The target is a SET domain-containing protein from Clupeocephala.

Target sequence: MEMSATRPQRAKRNAKQDAAYYCSLGKDKEGFEAKYIDSFKGRGVFSCRPFEKGDFLFEYRGEVITKKEQENRERIYHNALKVFMFDFQFNGQQLCVDAAREDGSLGRLVNDDEVNPNSKIKVTRVDGRPHLCLFAIKDIGSGEEITYNYGNSDWPWRSKVVI

Starting nanobody, numbered sequentially along the chain: QVQLVETGGGLVQAGGSLRLSCAASGSTSSIYKYGWFRQAPGKEREFVATINVLDGSTYYADSVKGRFTISRDNGKNMVYLQMHSLKPEDTAIYYCAARAVYYYGGGRPLFYWGQGTQVTVSS

Predicted starting complex, target first:
Amino acid sequence: MEMSATRPQRAKRNAKQDAAYYCSLGKDKEGFEAKYIDSFKGRGVFSCRPFEKGDFLFEYRGEVITKKEQENRERIYHNALKVFMFDFQFNGQQLCVDAAREDGSLGRLVNDDEVNPNSKIKVTRVDGRPHLCLFAIKDIGSGEEITYNYGNSDWPWRSKVVI
Amino acid sequence: QVQLVETGGGLVQAGGSLRLSCAASGSTSSIYKYGWFRQAPGKEREFVATINVLDGSTYYADSVKGRFTISRDNGKNMVYLQMHSLKPEDTAIYYCAARAVYYYGGGRPLFYWGQGTQVTVSS
């Protein structure tokens, strides 16, 4: 990677290589901050510098669990914790990222925007394991809030009426 | 899936009062917050007020404190914004908003918005 590969601060590393790097580290790259917005929205994630369409932003990090384990936890969790579960499919298996634990990561703080989102989540394979990664779907300016449309995701098993 | 429909907008003289209503329908049991936002021509949409469904707590933007009151009608899925002492700078399209979580199939919170209702305050 370092022999001829570009580093994240250079626009030369492609988005998938960038995502694999940070997913392997278990850390978010610099260039973002979590901020309080208002009493209705709570917190959100904001860009501290420009990003281009297609750029990797950060992972929706949490514990990857089976559908059965998700169902078990949903019987126990307070509704406020259930909001951090993200269902997805990988290798034909239904899985969930449980991000209920406050771990300092950014992905769990990103708000939905059905009208004008600037990112989307994609299942990304890293070392044979699934990761949920946010990628820009348009150019993002410094100071702009990172948002995605939950109902417009590529999950074929999810209700398409979440809009 | 949540639908929000605002009513009660209109033209009012400065110093007057107006009451906005928001009817929520669909999967309303999944809603845990309601809010009102407004957008004046050429400006960004701004927060006005919010109410928590579980504990009834309310919060207001500084610009409307003491003049506006958000409330809800338990069991009827109605949210209200009572506005008093209206000023020309309150002129905007007012949007009802809801934040909801769908229990089954994973629970990512979503924002829902109404179509808006126009409030015009003449001097």

All structures and binding outcomes here are computed, not measured.

## Step 1: p.Arg99His + p.Tyr112Phe

In the nanobody's CDR3, Arg99 lies against target Phe40 and hydrogen-bonds to target Asn111 and the Lys41 backbone. Binder Tyr112 has no persistent contact. The predicted result is a loss in binding relative to the reference, initially the starting design. The variant cannot be placed reliably, perhaps because histidine lacks arginine's reach.

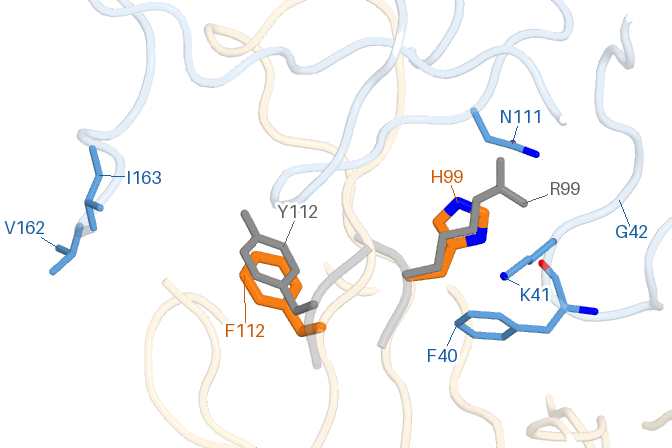
Binder p.Arg99His + p.Tyr112Phe near target Phe40, Lys41 and Asn111, with old side chains gray, new ones orange and target residues blue. Dashes in these pictures mark polar contacts in a single prediction; the text goes by what most predictions agree on, which may be fewer bonds.

## Step 2: p.Gly105Ser + p.Phe111Asn

In CDR3, the Gly105 backbone hydrogen-bonds to target Arg158, while Phe111 rests on target Phe40, Lys41, Asn111 and Asp112. The modelled complex binds less tightly than the reference. Its geometry is uncertain, but a small amide probably cannot replace the ring's broad packing surface.

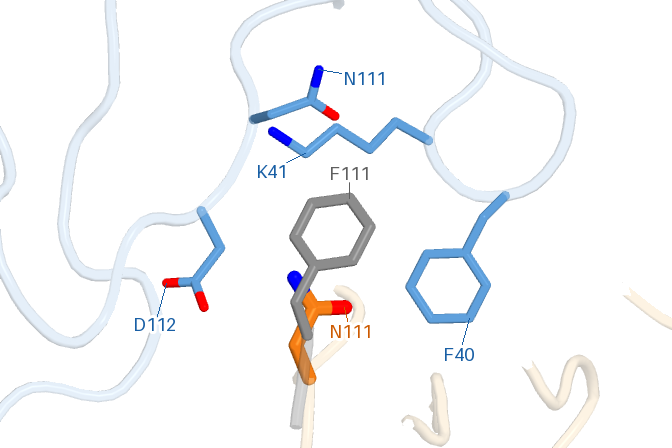
Binder p.Phe111Asn near target Phe40, Lys41, Asn111 and Asp112.

## Step 3: p.Arg99Tyr + p.Pro109Ala

Binder Arg99 bridges target Phe40, Lys41 and Asn111, and CDR3 Pro109 touches target Val83. Predicted binding is lower, with no dependable binding mode. Tyrosine may not reproduce arginine's hydrogen bonds, and removing proline may loosen the loop.

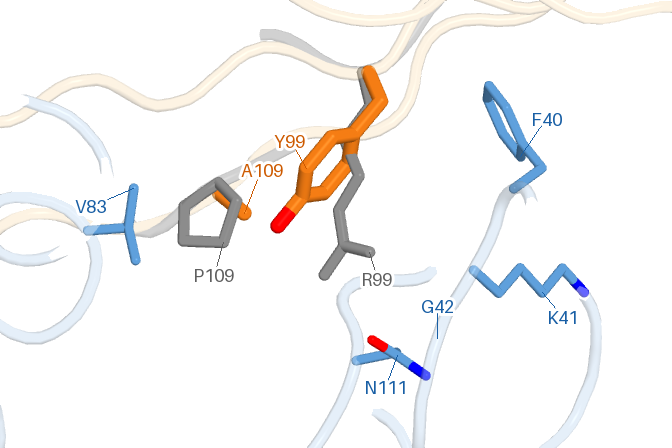
Binder p.Arg99Tyr + p.Pro109Ala laid onto the reference pose, near target Phe40, Lys41, Val83 and Asn111.

## Step 4: p.Arg99Gly + p.Phe111Leu

Both original binder residues contact target Phe40, Lys41 and Asn111. The computed result is a loss against the reference, and the docking is unresolved. Shrinking both side chains plausibly leaves this shared patch poorly covered.

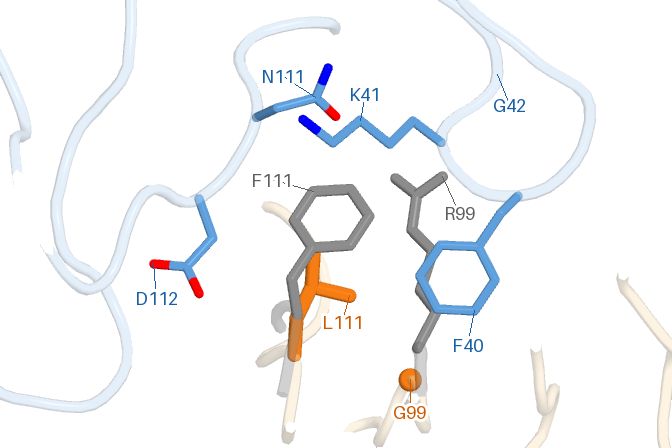
Binder p.Arg99Gly + p.Phe111Leu near target Phe40, Lys41, Asn111 and Asp112.

## Step 5: p.Tyr103Phe + p.Arg108His

In CDR3, Tyr103 leans on target Lys82. Binder Arg108 packs against target Tyr60, Phe86 and Tyr150, and hydrogen-bonds to target Tyr148 and the Val83 and Val110 backbones. The complex is expected to bind less tightly than the reference. No trustworthy pose emerges. Histidine is probably too short for this aromatic pocket, although the paired change could contribute.

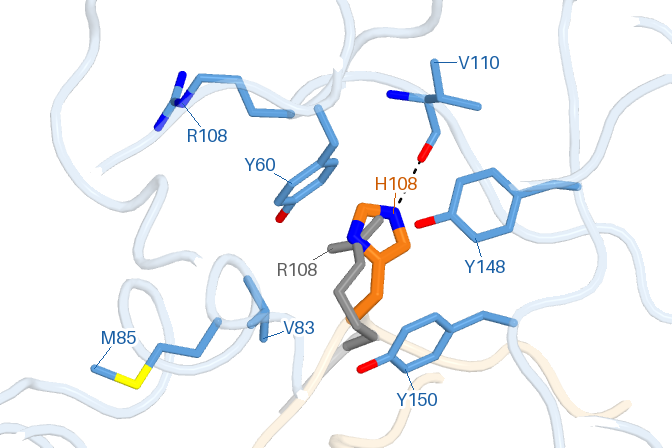
Binder p.Arg108His near target Tyr60, Val83, Val110, Tyr148 and Tyr150.

## Step 6: p.Ala98Leu + p.Tyr112Met

CDR3 Ala98 only grazes target Phe40, and binder Tyr112 has no lasting partner. Modelled binding is lower, and the placement is unreliable. These sparse contacts do not explain the loss.

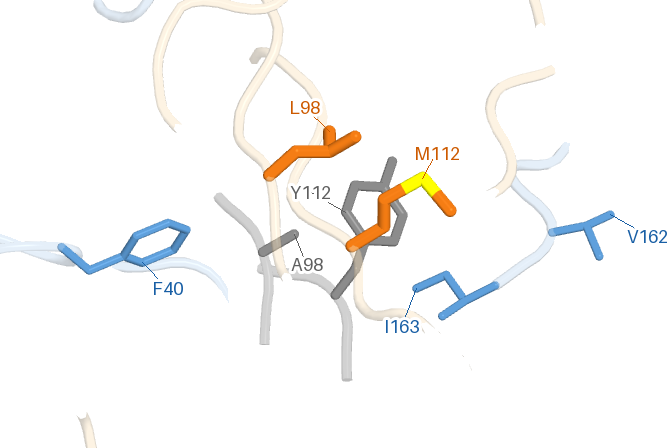
Binder p.Ala98Leu + p.Tyr112Met near target Phe40, Val162 and Ile163.

## Step 7: p.Gly105Arg + p.Gly107Ala

Binder Gly105 bonds through its backbone to target Arg158, and CDR3 Gly107 skims the target from Lys82 to Met85. The prediction is a loss relative to the reference, with no clear orientation. The new arginine could repel target Arg158, or alanine could restrict a turn that needs glycine.

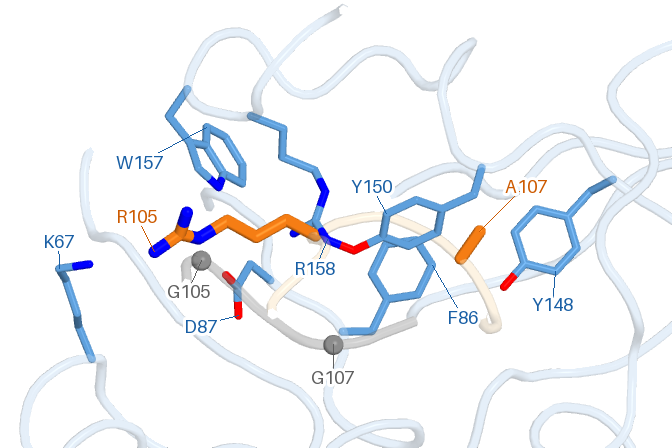
Binder p.Gly105Arg + p.Gly107Ala laid onto the reference pose, near target Asp87, Tyr150 and Arg158.

## Step 8: p.Gly105Thr + p.Pro109Ala

The original binder residues meet target Arg158 and Val83, respectively. The computed complex binds less tightly than the reference, and its arrangement is doubtful. Both this step and step 3 remove binder Pro109, which suggests a role for its rigid ring without isolating it.

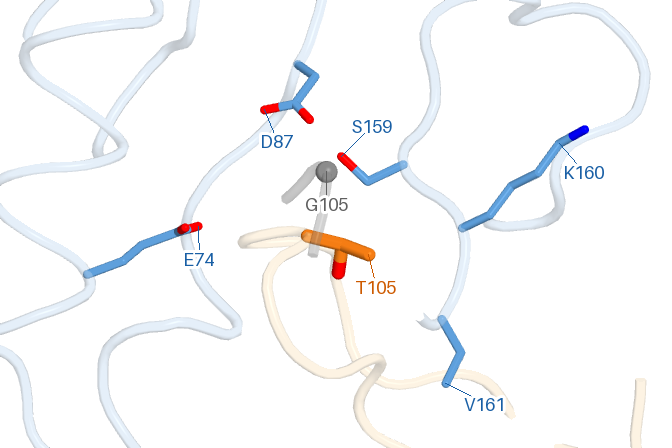
Binder p.Gly105Thr near target Glu74, Asp87 and Ser159 to Val161.

## Step 9: p.Gly107Met + p.Phe111Asn

Binder Gly107 brushes the target around Val83, while binder Phe111 covers target Phe40, Lys41, Asn111 and Asp112. Expected binding is lower, with no credible pose. Crowding at the first position and lost packing at the second are both plausible.

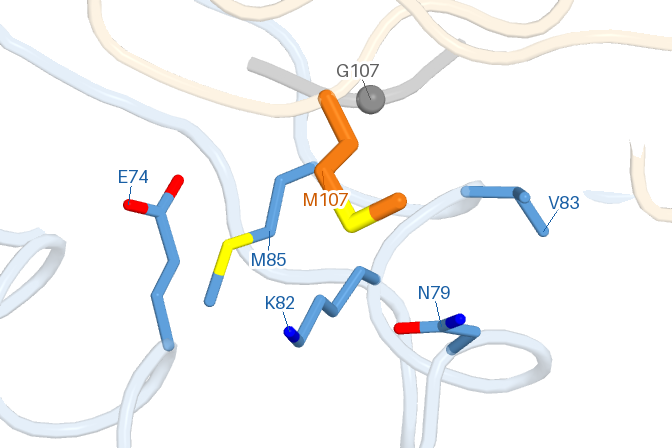
Binder p.Gly107Met near target Asn79, Lys82, Val83 and Met85.

## Step 10: p.Thr50Met + p.Gly107Leu

CDR2 Thr50 sits against target Ser39 and Phe40, and binder Gly107 passes close to target Val83. The modelled result is a loss against the reference, and the interface is undefined. Every replacement of Gly107 so far accompanies a loss, suggesting little room for a side chain.

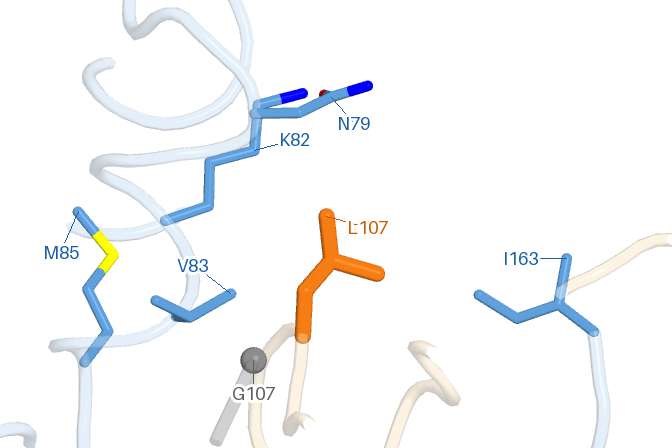
Binder p.Gly107Leu near target Asn79, Lys82, Val83 and Met85.

## Step 11: p.Gly105Trp + p.Leu110Val

Binder Gly105 has its backbone bond to target Arg158, and CDR3 Leu110 touches target Asp112 and Tyr150. The complex is predicted to bind far more tightly than the reference, and this variant becomes the new reference.

Binder Trp105 packs against target Tyr150, Gly151 and Arg158, and its backbone now bonds to Tyr150. Binder Val110 contacts target Tyr150 and Gly151. Binder Phe111 gains a backbone bond to target Asp112, and binder Tyr104 reaches target Val161. Binder Val101, Tyr102 and Phe111 lose packing with target Val83, Val162 and Phe40, respectively.

The indole may supply a broad face that serine, threonine and arginine lack, while the shorter valine may let the loop settle. Their contributions are not separated.

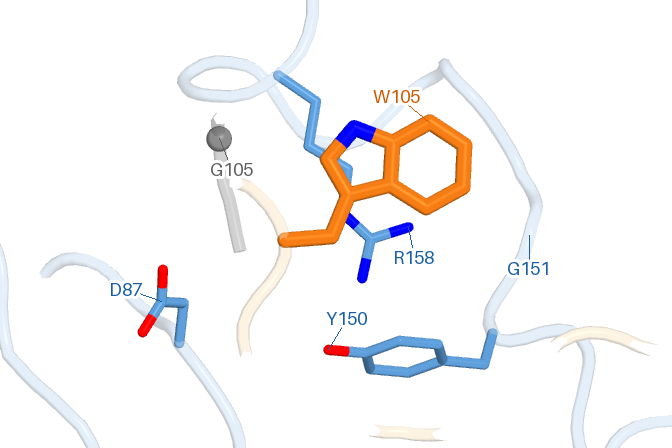
Binder p.Gly105Trp, with the old binder laid onto the new pose, near target Asp87, Tyr150, Gly151 and Arg158.

## Step 12: p.Ser30Asp + p.Val53Trp

Neither CDR1 Ser30 nor CDR2 Val53 touches the target consistently. Predicted binding is much lower, and the variant has no reliable placement. The contacts offer no explanation.

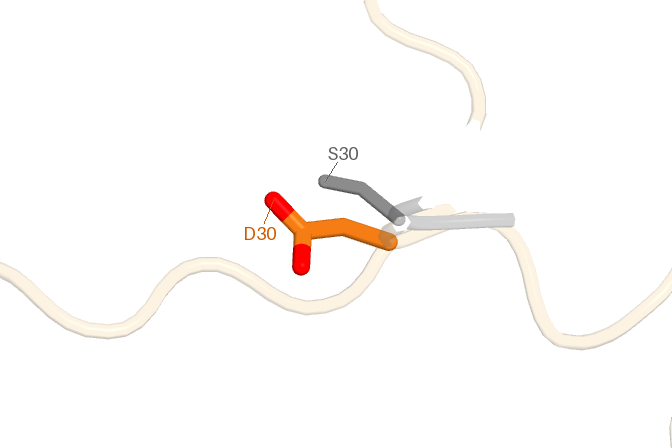
Binder p.Ser30Asp laid onto the reference pose, with no target residue close enough to draw.

## Step 13: p.Gly35His + p.Tyr59Phe

CDR1 Gly35 makes slight contact with target Phe40, and CDR2 Tyr59 rests on target Ser39. The computed result is a large loss relative to the reference, with uncertain docking. Histidine may crowd the space around target Phe40, though the missing tyrosine hydroxyl could also matter.

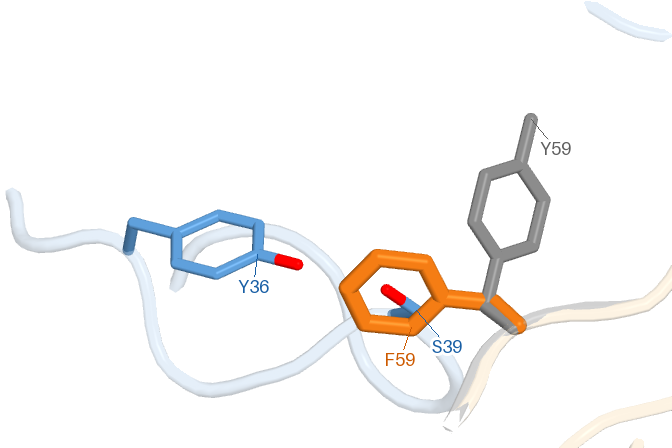
Binder p.Tyr59Phe laid onto the reference pose, near target Tyr36 and Ser39.

## Step 14: p.Gly106Glu + p.Phe111Tyr

The CDR3 Gly106 backbone hydrogen-bonds to target Asp87. Binder Phe111 packs against target Lys41, Asn111 and Asp112, with a backbone bond to the last. The modelled complex binds far less tightly than the reference and has no settled pose. Glutamate may repel target Asp87 or strain the loop, and the added hydroxyl may fit poorly.

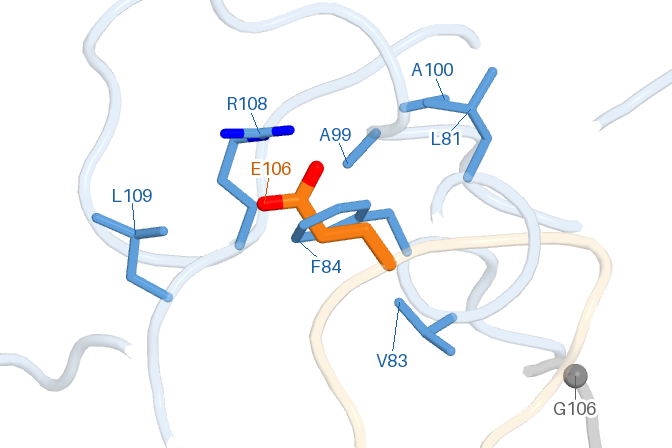
Binder p.Gly106Glu laid onto the reference pose, near target Leu81, Val83, Phe84 and Arg108.

## Step 15: p.Tyr32Asp + p.Tyr34Trp

In CDR1, Tyr32 grazes target Val83 and Tyr34 grazes target Phe40. Expected binding is higher, and both changes join the reference.

Binder Asp32 has no consistent contact, and Trp34 still only brushes target Phe40. Elsewhere, binder Val101 regains target Val83, and binder Arg108 adds a hydrogen bond to target Tyr60 and packing on Met85. Binder Arg99 loses its bonds to the target Phe40 and Lys41 backbones, and binder Trp113 leaves target Lys41. The benefit is probably indirect, through the seating of CDR3.

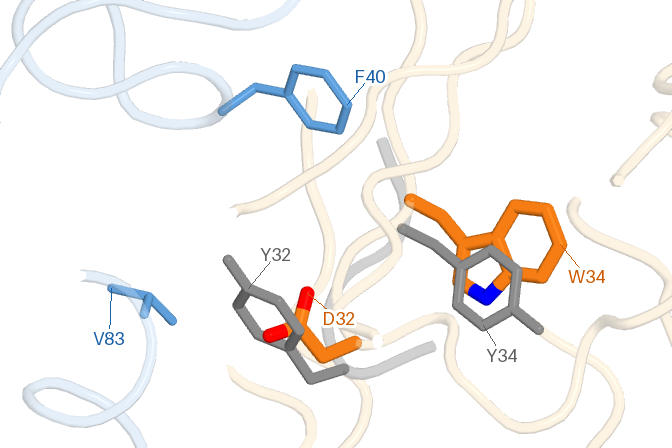
Binder p.Tyr32Asp + p.Tyr34Trp near target Phe40 and Val83.

## Step 16: p.Tyr59Leu + p.Phe111Lys

Binder Tyr59 touches target Ser39, and binder Phe111 spans target Phe40, Lys41, Asn111 and Asp112. The prediction is a large loss against the reference, with no dependable geometry. Asparagine, leucine, tyrosine and now lysine at binder position 111 all accompany losses. This suggests a close fit for phenylalanine, although none is tested alone.

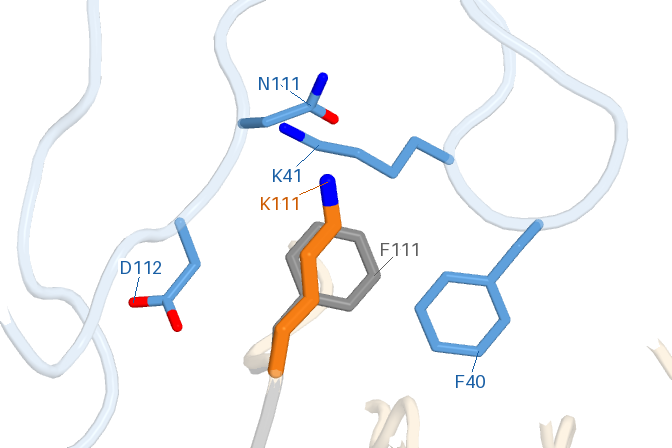
Binder p.Phe111Lys laid onto the reference pose, near target Phe40, Lys41, Asn111 and Asp112.

## Step 17: p.Trp34Met + p.Trp105Gly

Binder Trp34 lightly touches target Phe40. Binder Trp105 lies against target Arg158 and bonds through its backbone to target Tyr150. The complex is computed to bind less tightly than the reference.

Binder Met34 keeps the light contact, and the Gly105 backbone bonds to target Tyr150 and Arg158. The indole's packing disappears, as does that of binder Arg108 on target Met85. The Tyr150 bond therefore does not require tryptophan, whose value may lie in packing, but the change at position 34 could share responsibility.

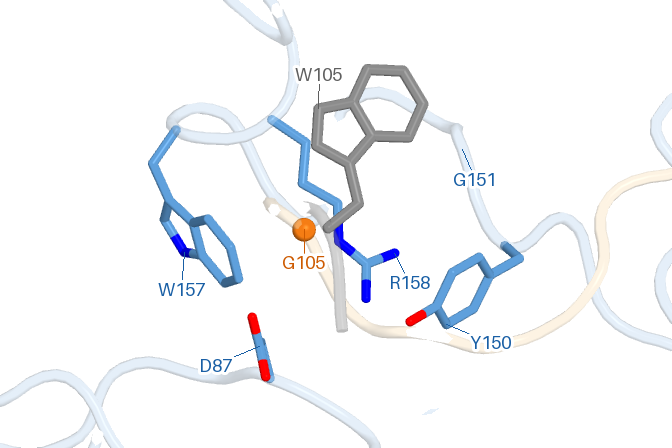
Binder p.Trp105Gly near target Tyr150, Gly151, Trp157 and Arg158.

## Step 18: p.Lys33Gln + p.Gly107Ala

CDR1 Lys33 hydrogen-bonds to the target Ser39 backbone and lies along Phe40. Binder Gly107 skims target Lys82, Val83, Met85 and Tyr150. Modelled binding is much lower, and the pose is unresolved. Glutamine lacks lysine's reach and charge, and even alanine may be too much at position 107.

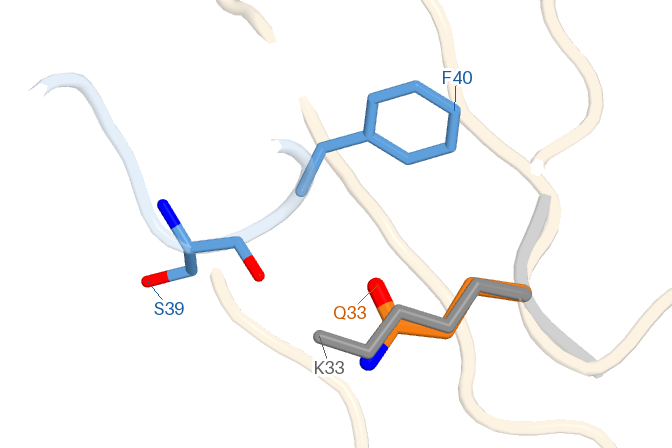
Binder p.Lys33Gln laid onto the reference pose, near target Ser39 and Phe40.

## Final design and target preferences

The best design comes from step 15 and carries p.Tyr32Asp + p.Tyr34Trp + p.Gly105Trp + p.Leu110Val. Its interface is modelled with confidence, and its predicted binding is far stronger than that of the starting design.

Final sequence: QVQLVETGGGLVQAGGSLRLSCAASGSTSSIDKWGWFRQAPGKEREFVATINVLDGSTYYADSVKGRFTISRDNGKNMVYLQMHSLKPEDTAIYYCAARAVYYYWGGRPVFYWGQGTQVTVSS

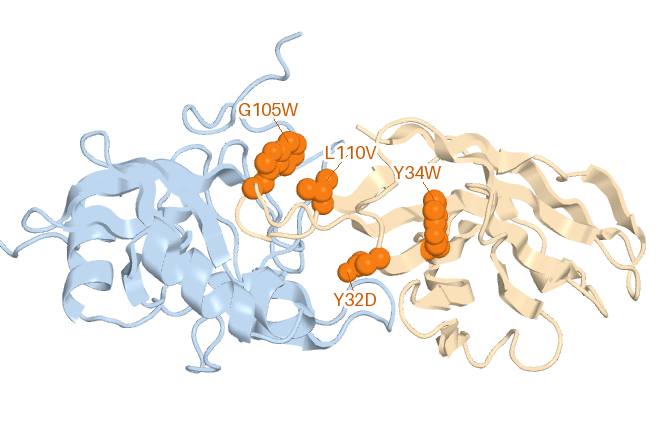
The whole final complex, with the target pale blue, the binder pale orange and side chains that differ from the start as orange spheres.

Because every step pairs two changes, preferences at single positions remain inferences. The predictions favor a long, positively charged hydrogen-bond donor, binder Arg108, in the pocket lined by target Tyr60, Phe86, Tyr148 and Tyr150. Beside it, they favor a large aromatic at binder position 105 against target Arg158, together with a compact valine at 110 against target Tyr150 and Gly151. Binder Val101 and Pro109 supply nonpolar cover for target Val83.

Target Phe40 forms a second anchor, surrounded by binder Lys33, Phe37, Phe47, Thr50, Ala97, Arg99 and Phe111. Here the predictions favor long basic side chains at binder positions 33 and 99 and phenylalanine at 111, supported by the CDR1 pair Asp32 and Trp34. They disfavor adding side chains at binder Gly35, Gly106 or Gly107, shortening Arg108, and replacing Arg99, Pro109, Phe111 or the Tyr59 that meets target Ser39.